A nanobody against a bHLH domain-containing protein from Onchocercidae

The target is a bHLH domain-containing protein from the nematode family Onchocercidae, possibly represented here by just one domain.

Target sequence: MLRAEAEKSDSEQGKVLTKKANKPLMERKRRARINKCLLEMRQMLVDDNRNGSPNYSKWEKADILEMSVDYIRQLKRRIAVNSKAKQPFSLPYFVDGFSNCVREMQNYTLLEKWSADMREYNSRLTSHLTARLQLFLNEPIMKVTVKQQ

Starting nanobody (VHH), 124 residues: QVQLVESGGSLVQPGGSLRLSCAASGRGSIVEVVGWFRQAPGKEREFVAAIDLSRGYTNYADSAKGRFTLSRDNTKNTVYLQMNSLKPDDTAVYYCAALAYDPNSPLQINKEYWGQGTQVTVSS

Structure prediction before any mutation:
Amino acid sequence: MLRAEAEKSDSEQGKVLTKKANKPLMERKRRARINKCLLEMRQMLVDDNRNGSPNYSKWEKADILEMSVDYIRQLKRRIAVNSKAKQPFSLPYFVDGFSNCVREMQNYTLLEKWSADMREYNSRLTSHLTARLQLFLNEPIMKVTVKQQ
Amino acid sequence: QVQLVESGGSLVQPGGSLRLSCAASGRGSIVEVVGWFRQAPGKEREFVAAIDLSRGYTNYADSAKGRFTLSRDNTKNTVYLQMNSLKPDDTAVYYCAALAYDPNSPLQINKEYWGQGTQVTVSS
Repeated sequence: MLRAEAEKSDSEQGKVLTKKANKPLMERKRRARINKCLLEMRQMLVDDNRNGSPNYSKWEKADILEMSVDYIRQLKRRIAVNSKAKQPFSLPYFVDGFSNCVREMQNYTLLEKWSADMREYNSRLTSHLTARLQLFLNEPIMKVTVKQQ
Repeated sequence: QVQLVESGGSLVQPGGSLRLSCAASGRGSIVEVVGWFRQAPGKEREFVAAIDLSRGYTNYADSAKGRFTLSRDNTKNTVYLQMNSLKPDDTAVYYCAALAYDPNSPLQINKEYWGQGTQVTVSS
């Protein structure tokens, strides 16, 4: 067994010379990548900003960047405010969750052995919870929330 | 509104079998649980069996375990109580009950509905 194999490798000198000879091409490719990003940013700004005016037929790159920075600042402020404040209250989800809990309690007494005392206790408890939900819906802060929705 | 109609009560000999039906009618309501109760003359109404219609979970009174089986018809709003190995002590009026709510109600809380009952008599 006497085979030694030399592998031909590509010239690193040729790759270096190719990069130097293609410096203008690489710069054009870099500018094309930047311009593509700027076009996408412009489109996002137009889509999110429904005010529709003013519409520039020729937005300069600096305009797009400045508007993007302002938009990112606005988003960061909204995120910071939302992170410190709890998520907006959803009355329909709250009522649905509360009602589901009450129904589970009602169903439990039918799905288990009943005693008259247990049925009466659970009936009073579920009636109490139902009345508490109704009072909650009538509180002034909840009336404002219902009108917003 | 939900209306419950029981059927299938009759006279049967000890050791016999009988199938009770509870048909629910009333559009727009969601029935969550159906139960069977019975009342013998001079006695308090007692729990027999119940089924959770969404999960298929069932519960049986000790006197019914091993002899009675709940089932439902997927194509009908009907729950069945199959009663086997019937004894004279099973003689009673059998009532269907349901817990149902209106999904369009602001508070989706169950209401309890009852049928008028069906007579089961087990005698030799």

The site is mostly helical. It combines the target's hydrophobic V102, L110, L111 and L133 with its charged R103 and E104 and its polar Q106 and N107. The starting nanobody meets it with all three CDRs and part of the framework.

All structures and outcomes here are computed predictions, untested by experiment. Numbering is sequential along each chain and follows no antibody scheme, and residues belong to the nanobody unless marked as the target's. Each candidate is made from, and compared with, the best design so far, called the parent.

1. Incorporating E32->W and Q108->D is predicted to reduce affinity greatly. In the parent, E32 of CDR1 forms a salt bridge with target R103 and a hydrogen bond with target N107, while Q108 of CDR3 makes a backbone hydrogen bond to that arginine. Tryptophan cannot supply the salt bridge, but the candidate cannot be placed reliably, so the cause stays uncertain.

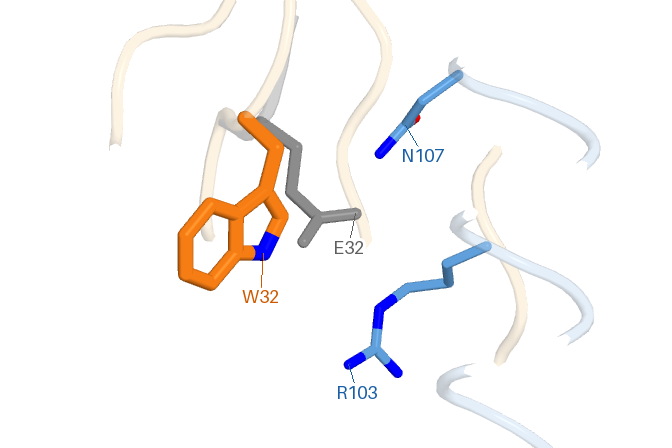
E32->W overlaid on the parent's pose beside target R103 and N107, with the old side chain gray, the new one orange and target residues blue. In every panel, a dashed line is a polar contact in that particular model; only those that persist from model to model count as bonds in the text.

2. The mutant with V33->M and G35->L in CDR1 is classed as affinity-reducing by prediction. M33 keeps valine's contacts with target N107, L110 and L111, and L35 reaches target L110. However, F37, A50 and D52 lose their packing against these leucines, suggesting that the added bulk displaces its neighbors.

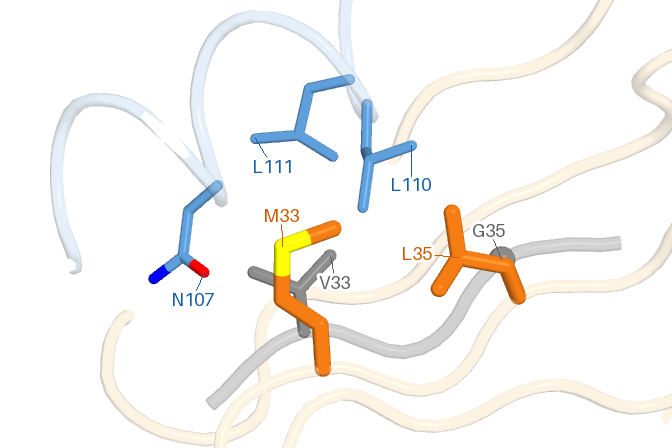
V33->M and G35->L with target N107, L110 and L111.

3. The L107->I and Q108->R changes in CDR3 are expected to help binding. I107 keeps target L133 and Q134 and adds target L137. R108 retains the backbone bond to target R103 and gains a salt bridge with target D96. Either the wider hydrophobic contact or the charge pair could account for the gain. This candidate becomes the parent.

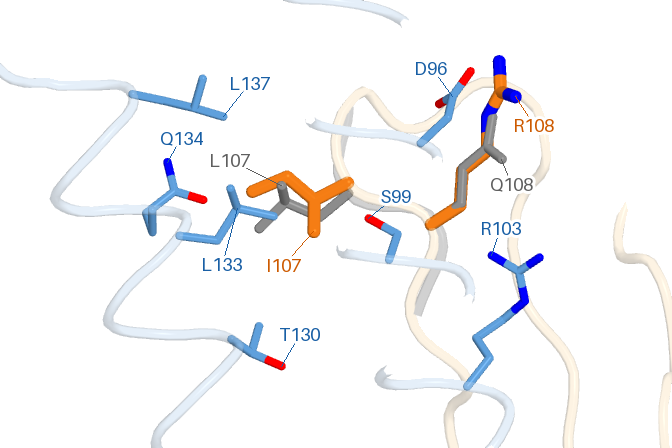
L107->I and Q108->R with target D96, R103, L133, Q134 and L137.

4. Our model estimates that E32->L, with I51->T and R55->K in CDR2, greatly diminishes binding. Leucine gives up the salt bridge to target R103 and the hydrogen bond to target N107. Positions 51 and 55 only graze the target before and after, so the lost carboxylate is the likeliest cause.

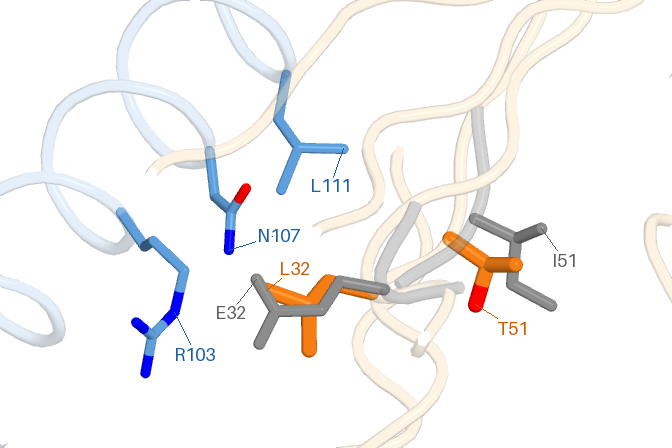
E32->L and I51->T with target R103, N107 and L111.

5. Incorporating Y101->S and R108->N in CDR3 is predicted to reduce affinity. The Y101 ring lies against target R103, which serine scarcely reaches. N108 keeps the backbone bond but cannot form the salt bridge with target D96, and Y57 loses its hydrogen bond to target E112. Any of these losses may contribute.

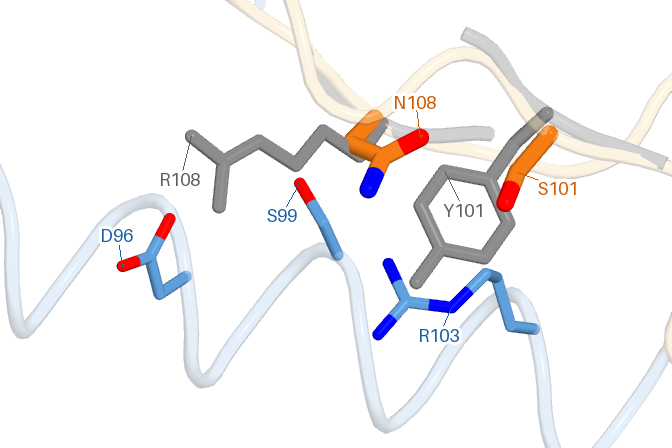
R108->N and Y101->S with target D96, S99 and R103.

6. For V33->T, G35->I and I109->W, the computed classification is strongly affinity-reducing. The parent's V33 and G35 lie by target L110, and I109 of CDR3 rests against target S99 and V102. Crowding at 35 or 109 is plausible, but no dependable bound arrangement emerges to show it.

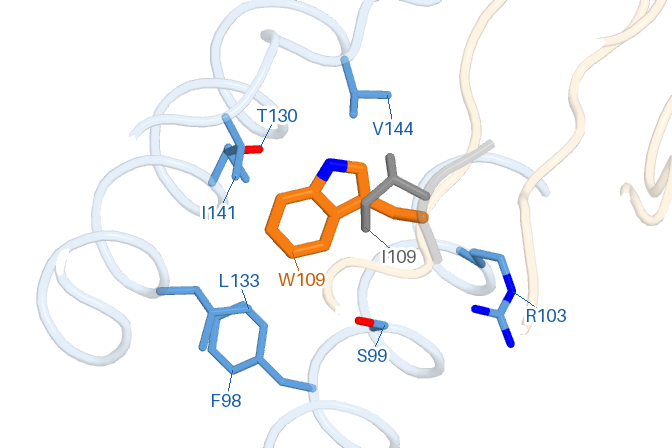
I109->W among target F98, S99, R103, T130 and L133.

7. The L99->N, I109->V and N110->W changes in CDR3 badly hurt predicted binding. N99 adds hydrogen bonds to target N107 and the backbone of target Q106, but V109 slips away from target S99 and V102, and W110 forfeits asparagine's bond to target N107. Y101 and R108 also lose their hold on target R103. The bulky tryptophan may distort the loop, although its effect is not isolated.

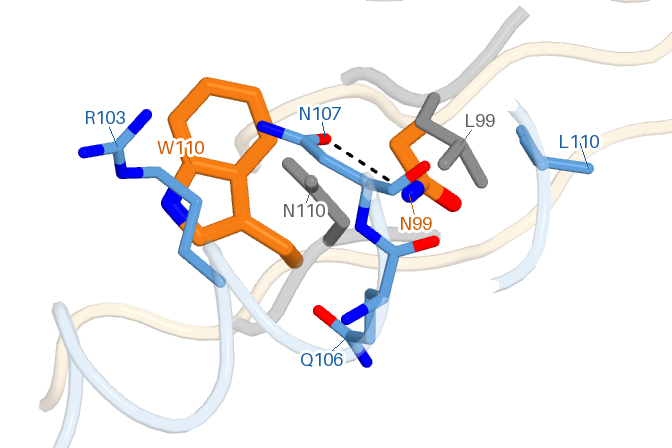
L99->N and N110->W with target R103, Q106, N107 and L110.

8. Our model estimates that E32->D and A50->F diminish binding. The shorter acid preserves the links to target R103 and N107. In CDR2, F50 covers target L110 as well as L111, but V33 and D52 lose target L111, and Y57 loses its bond to target E112. The ring probably takes up room that its neighbors need.

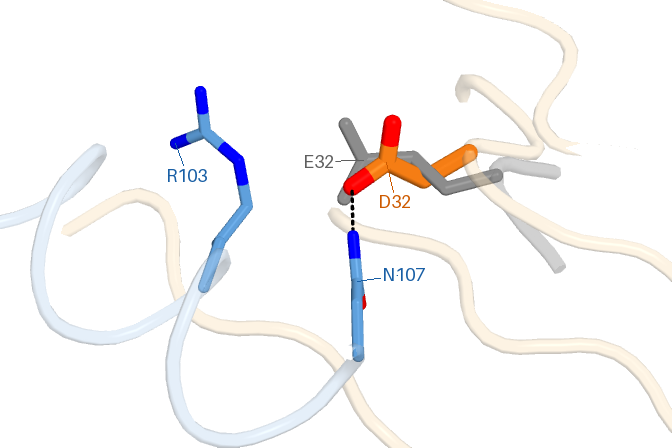
E32->D with target R103 and N107.

9. Incorporating I107->M and I109->H is expected to reduce affinity sharply. M107 trades target Q134 and L137 for target T130 and a backbone bond to target S99. H109 keeps isoleucine's partners and bonds to target T130, while A50 and Y57 lose contacts. The new polar bonds apparently fail to replace the fit of the branched side chains.

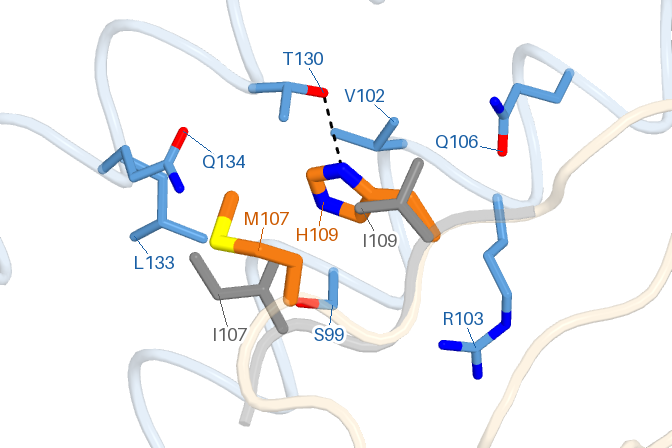
I109->H and I107->M with target S99, V102, T130, L133 and Q134.

10. The mutant with I51->M and I109->D is computed to be affinity-reducing. Position 51 stays at the fringe of target L111. D109 only brushes the surface where isoleucine meets target S99 and V102, and A50 and Y57 disengage from target L111. A carboxylate seems poorly suited to the partly nonpolar surroundings of position 109.

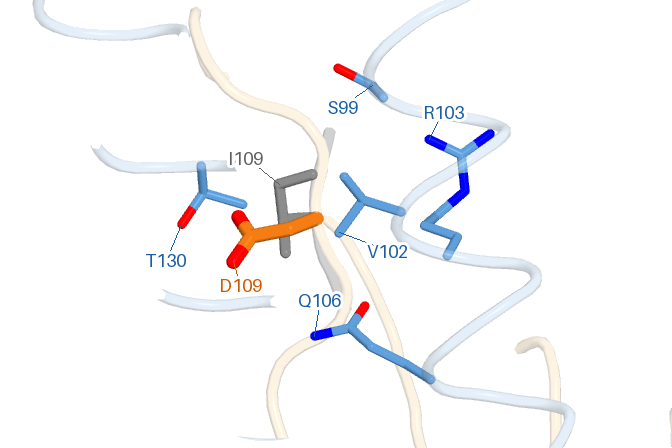
I109->D with target S99, V102, R103, Q106 and T130.

11. The S29->T, L99->V and N104->R changes are about neutral for predicted binding. V99 keeps leucine's contacts with target N107 and L110. The nanobody shifts, and two previously free positions approach the target: T29 skims target S57 and W59, and R104 pairs with target E66. D62 loses its salt bridge to target K113, so gains and losses may cancel. The parent is retained.

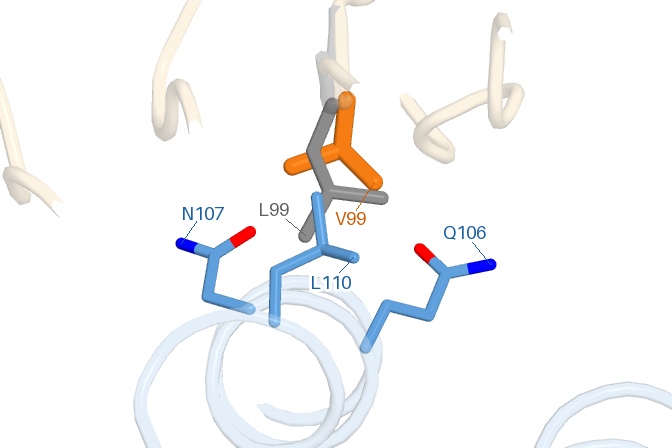
L99->V with target Q106, N107 and L110, the parent overlaid on the new pose.

12. Our model estimates that L99->V and R108->Q leave binding essentially unchanged. Valine again stands in for leucine, and Q108 keeps the backbone bond but drops the salt bridge to target D96. Either that bridge is worth little or new packing by E32, F47 and A97 compensates. The parent stays.

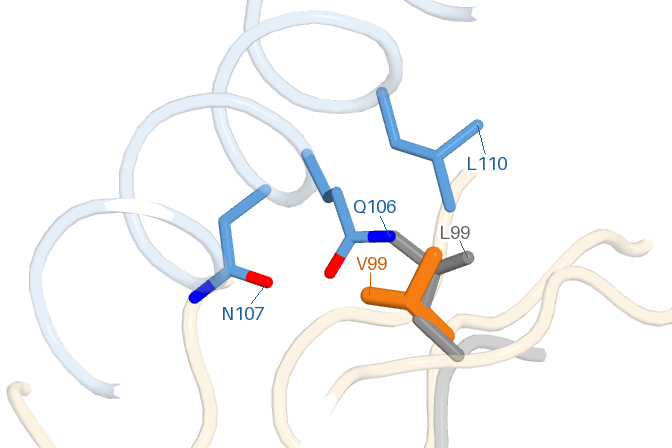
L99->V with target Q106, N107 and L110.

13. Incorporating D52->Y, L99->N and P106->R is predicted to boost affinity. In CDR2, Y52 keeps target L111 and both touches and hydrogen-bonds to target E104, an unlikely partner for aspartate. N99 bonds to target N107 and the backbone of target Q106 while staying against target L110. R106 reaches target L137, whereas proline only grazes target V95. The credit cannot be divided, and all three mutations pass into the new parent.

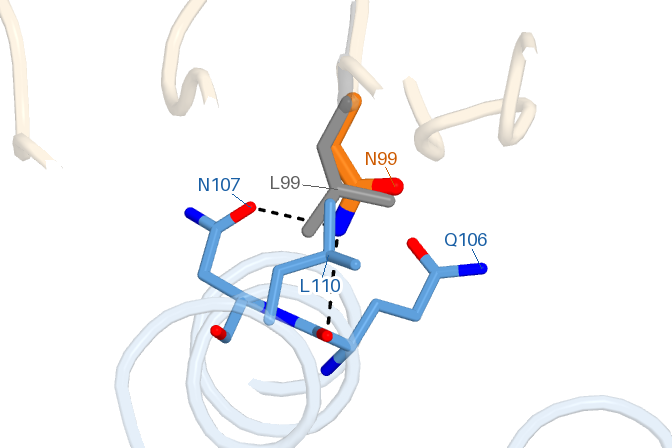
L99->N with target Q106, N107 and L110, the previous parent overlaid on the new pose.

14. For N99->A, N104->Y and R108->Q, the predicted classification is affinity-reducing. Alanine removes the hydrogen bonds to target Q106 and N107, Q108 loses target D96, and position 104 has no lasting partner either way. Since R108->Q is tolerated in candidate 12, suspicion falls mainly on the missing amide at 99.

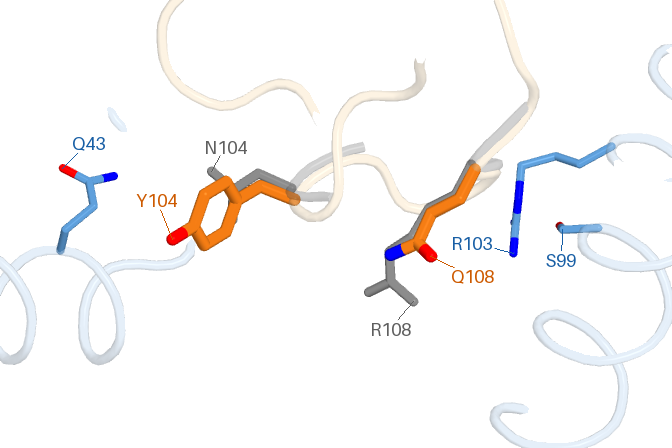
R108->Q and N104->Y with target Q43, S99 and R103, the parent overlaid on the new pose.

15. The G56->D, I109->V and K111->I changes help modelled binding. V109 meets target S99 and V102, where this parent's isoleucine meets only the latter. Positions 56 and 111 make no persistent contact, so the contacts leave their roles unexplained. A97 gains target L110, and E32 no longer sits close to the like-charged target E104, which suggests better seating. This candidate becomes the parent.

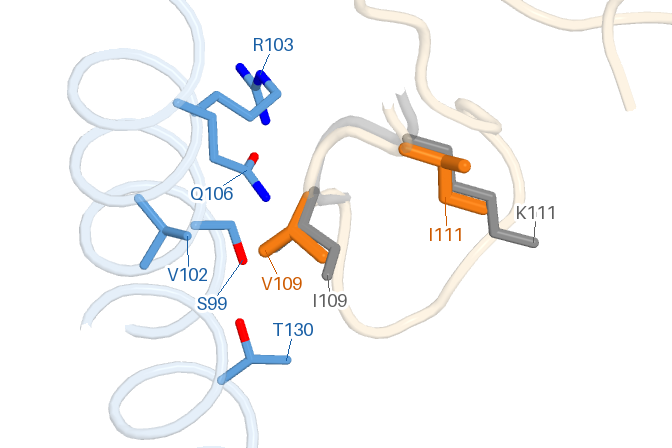
I109->V and K111->I with target S99, V102, R103, Q106 and T130.

16. Our model estimates that R108->I and N110->L severely diminish binding. I108 touches target R103 but loses the backbone bond to it and the salt bridge to target D96. L110 keeps asparagine's packing without its bond to target N107. Y101 and V109 also lose their packing, so these polar links may position the whole loop.

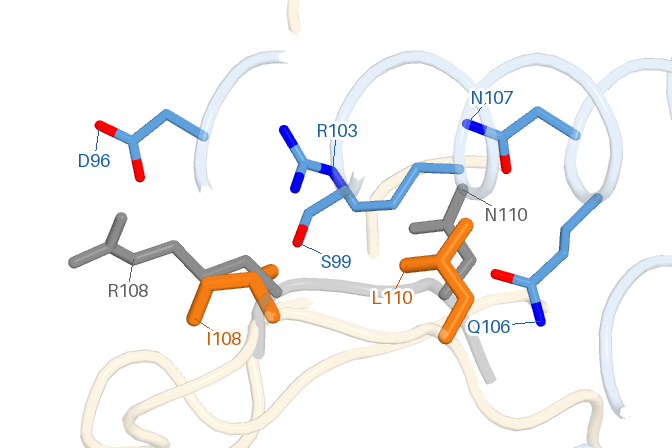
N110->L and R108->I with target D96, R103, Q106 and N107.

17. Incorporating A50->S, Y101->F and R108->S is predicted to reduce affinity. F101 still lies against target R103. S50 adds hydrogen bonds to the backbone of target L110 and L111, and S108 exchanges the salt bridge with target D96 for added bonds to target S99 and R103. With further gains elsewhere, the contacts do not readily explain the decline.

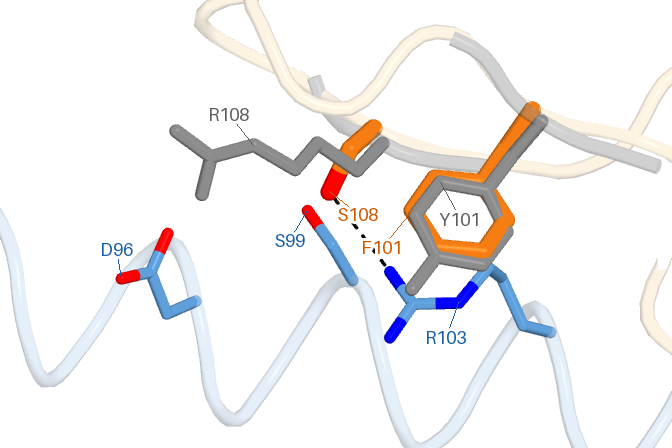
R108->S and Y101->F with target D96, S99 and R103.

18. The mutant with N59->W, Y101->I and R106->N is computed to be strongly affinity-reducing. In CDR2, W59 leans on target L111 in place of bonding to its backbone. I101 keeps target R103, but N106 loses target L137. The salt bridges from R55 and R108 to target E104 and D96 also disappear, suggesting a disturbance across the interface.

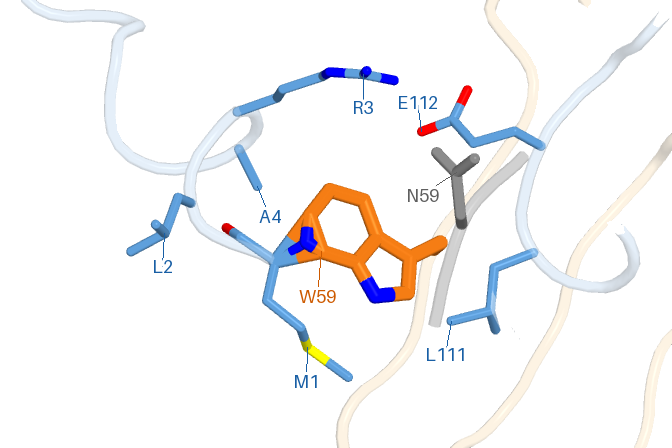
N59->W with target L111, E112 and M1 through A4.

The best design overall is candidate 15, which has a confidently modelled interface and is predicted to bind far better than the start. It carries D52->Y, G56->D, L99->N, P106->R, L107->I, Q108->R, I109->V and K111->I.

Final sequence: QVQLVESGGSLVQPGGSLRLSCAASGRGSIVEVVGWFRQAPGKEREFVAAIYLSRDYTNYADSAKGRFTLSRDNTKNTVYLQMNSLKPDDTAVYYCAANAYDPNSRIRVNIEYWGQGTQVTVSS

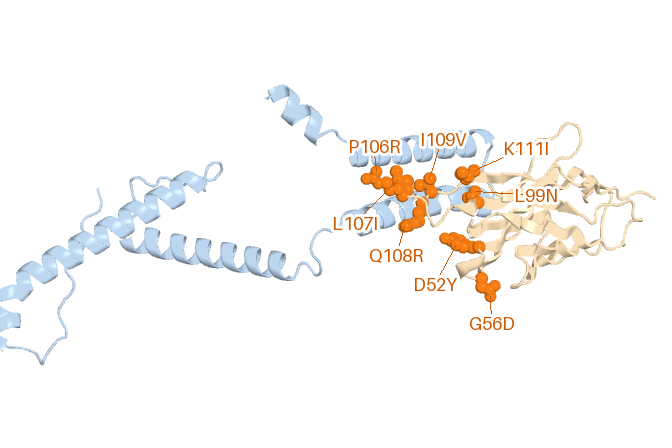
The final complex, with the target pale blue, the nanobody pale orange and side chains that differ from the start as orange spheres.

Because every candidate combines mutations, the preferences at single positions are inferences. Around target R103, Q106 and N107, the predictions favor matched polar groups: an acid at 32 and asparagines at 99 and 110, with an aromatic ring at 101 against the arginine. Y52 and R55 complement target E104. R108 pairs with target D96, although glutamine is tolerated there in one setting.

On the hydrophobic patches, the predictions favor modest size. V33, G35 and A50 leave room for target L110 and L111 to settle among F37, F47, Y52 and Y57, while N59 bonds to the adjoining target backbone. Isoleucine at 107 suits target L133 and L137, and valine or isoleucine at 109 suits target V102. The predictions disfavor added bulk at 35, 50 or 59, a charged or aromatic residue at 109, and hydrophobic replacements at 32 or 110.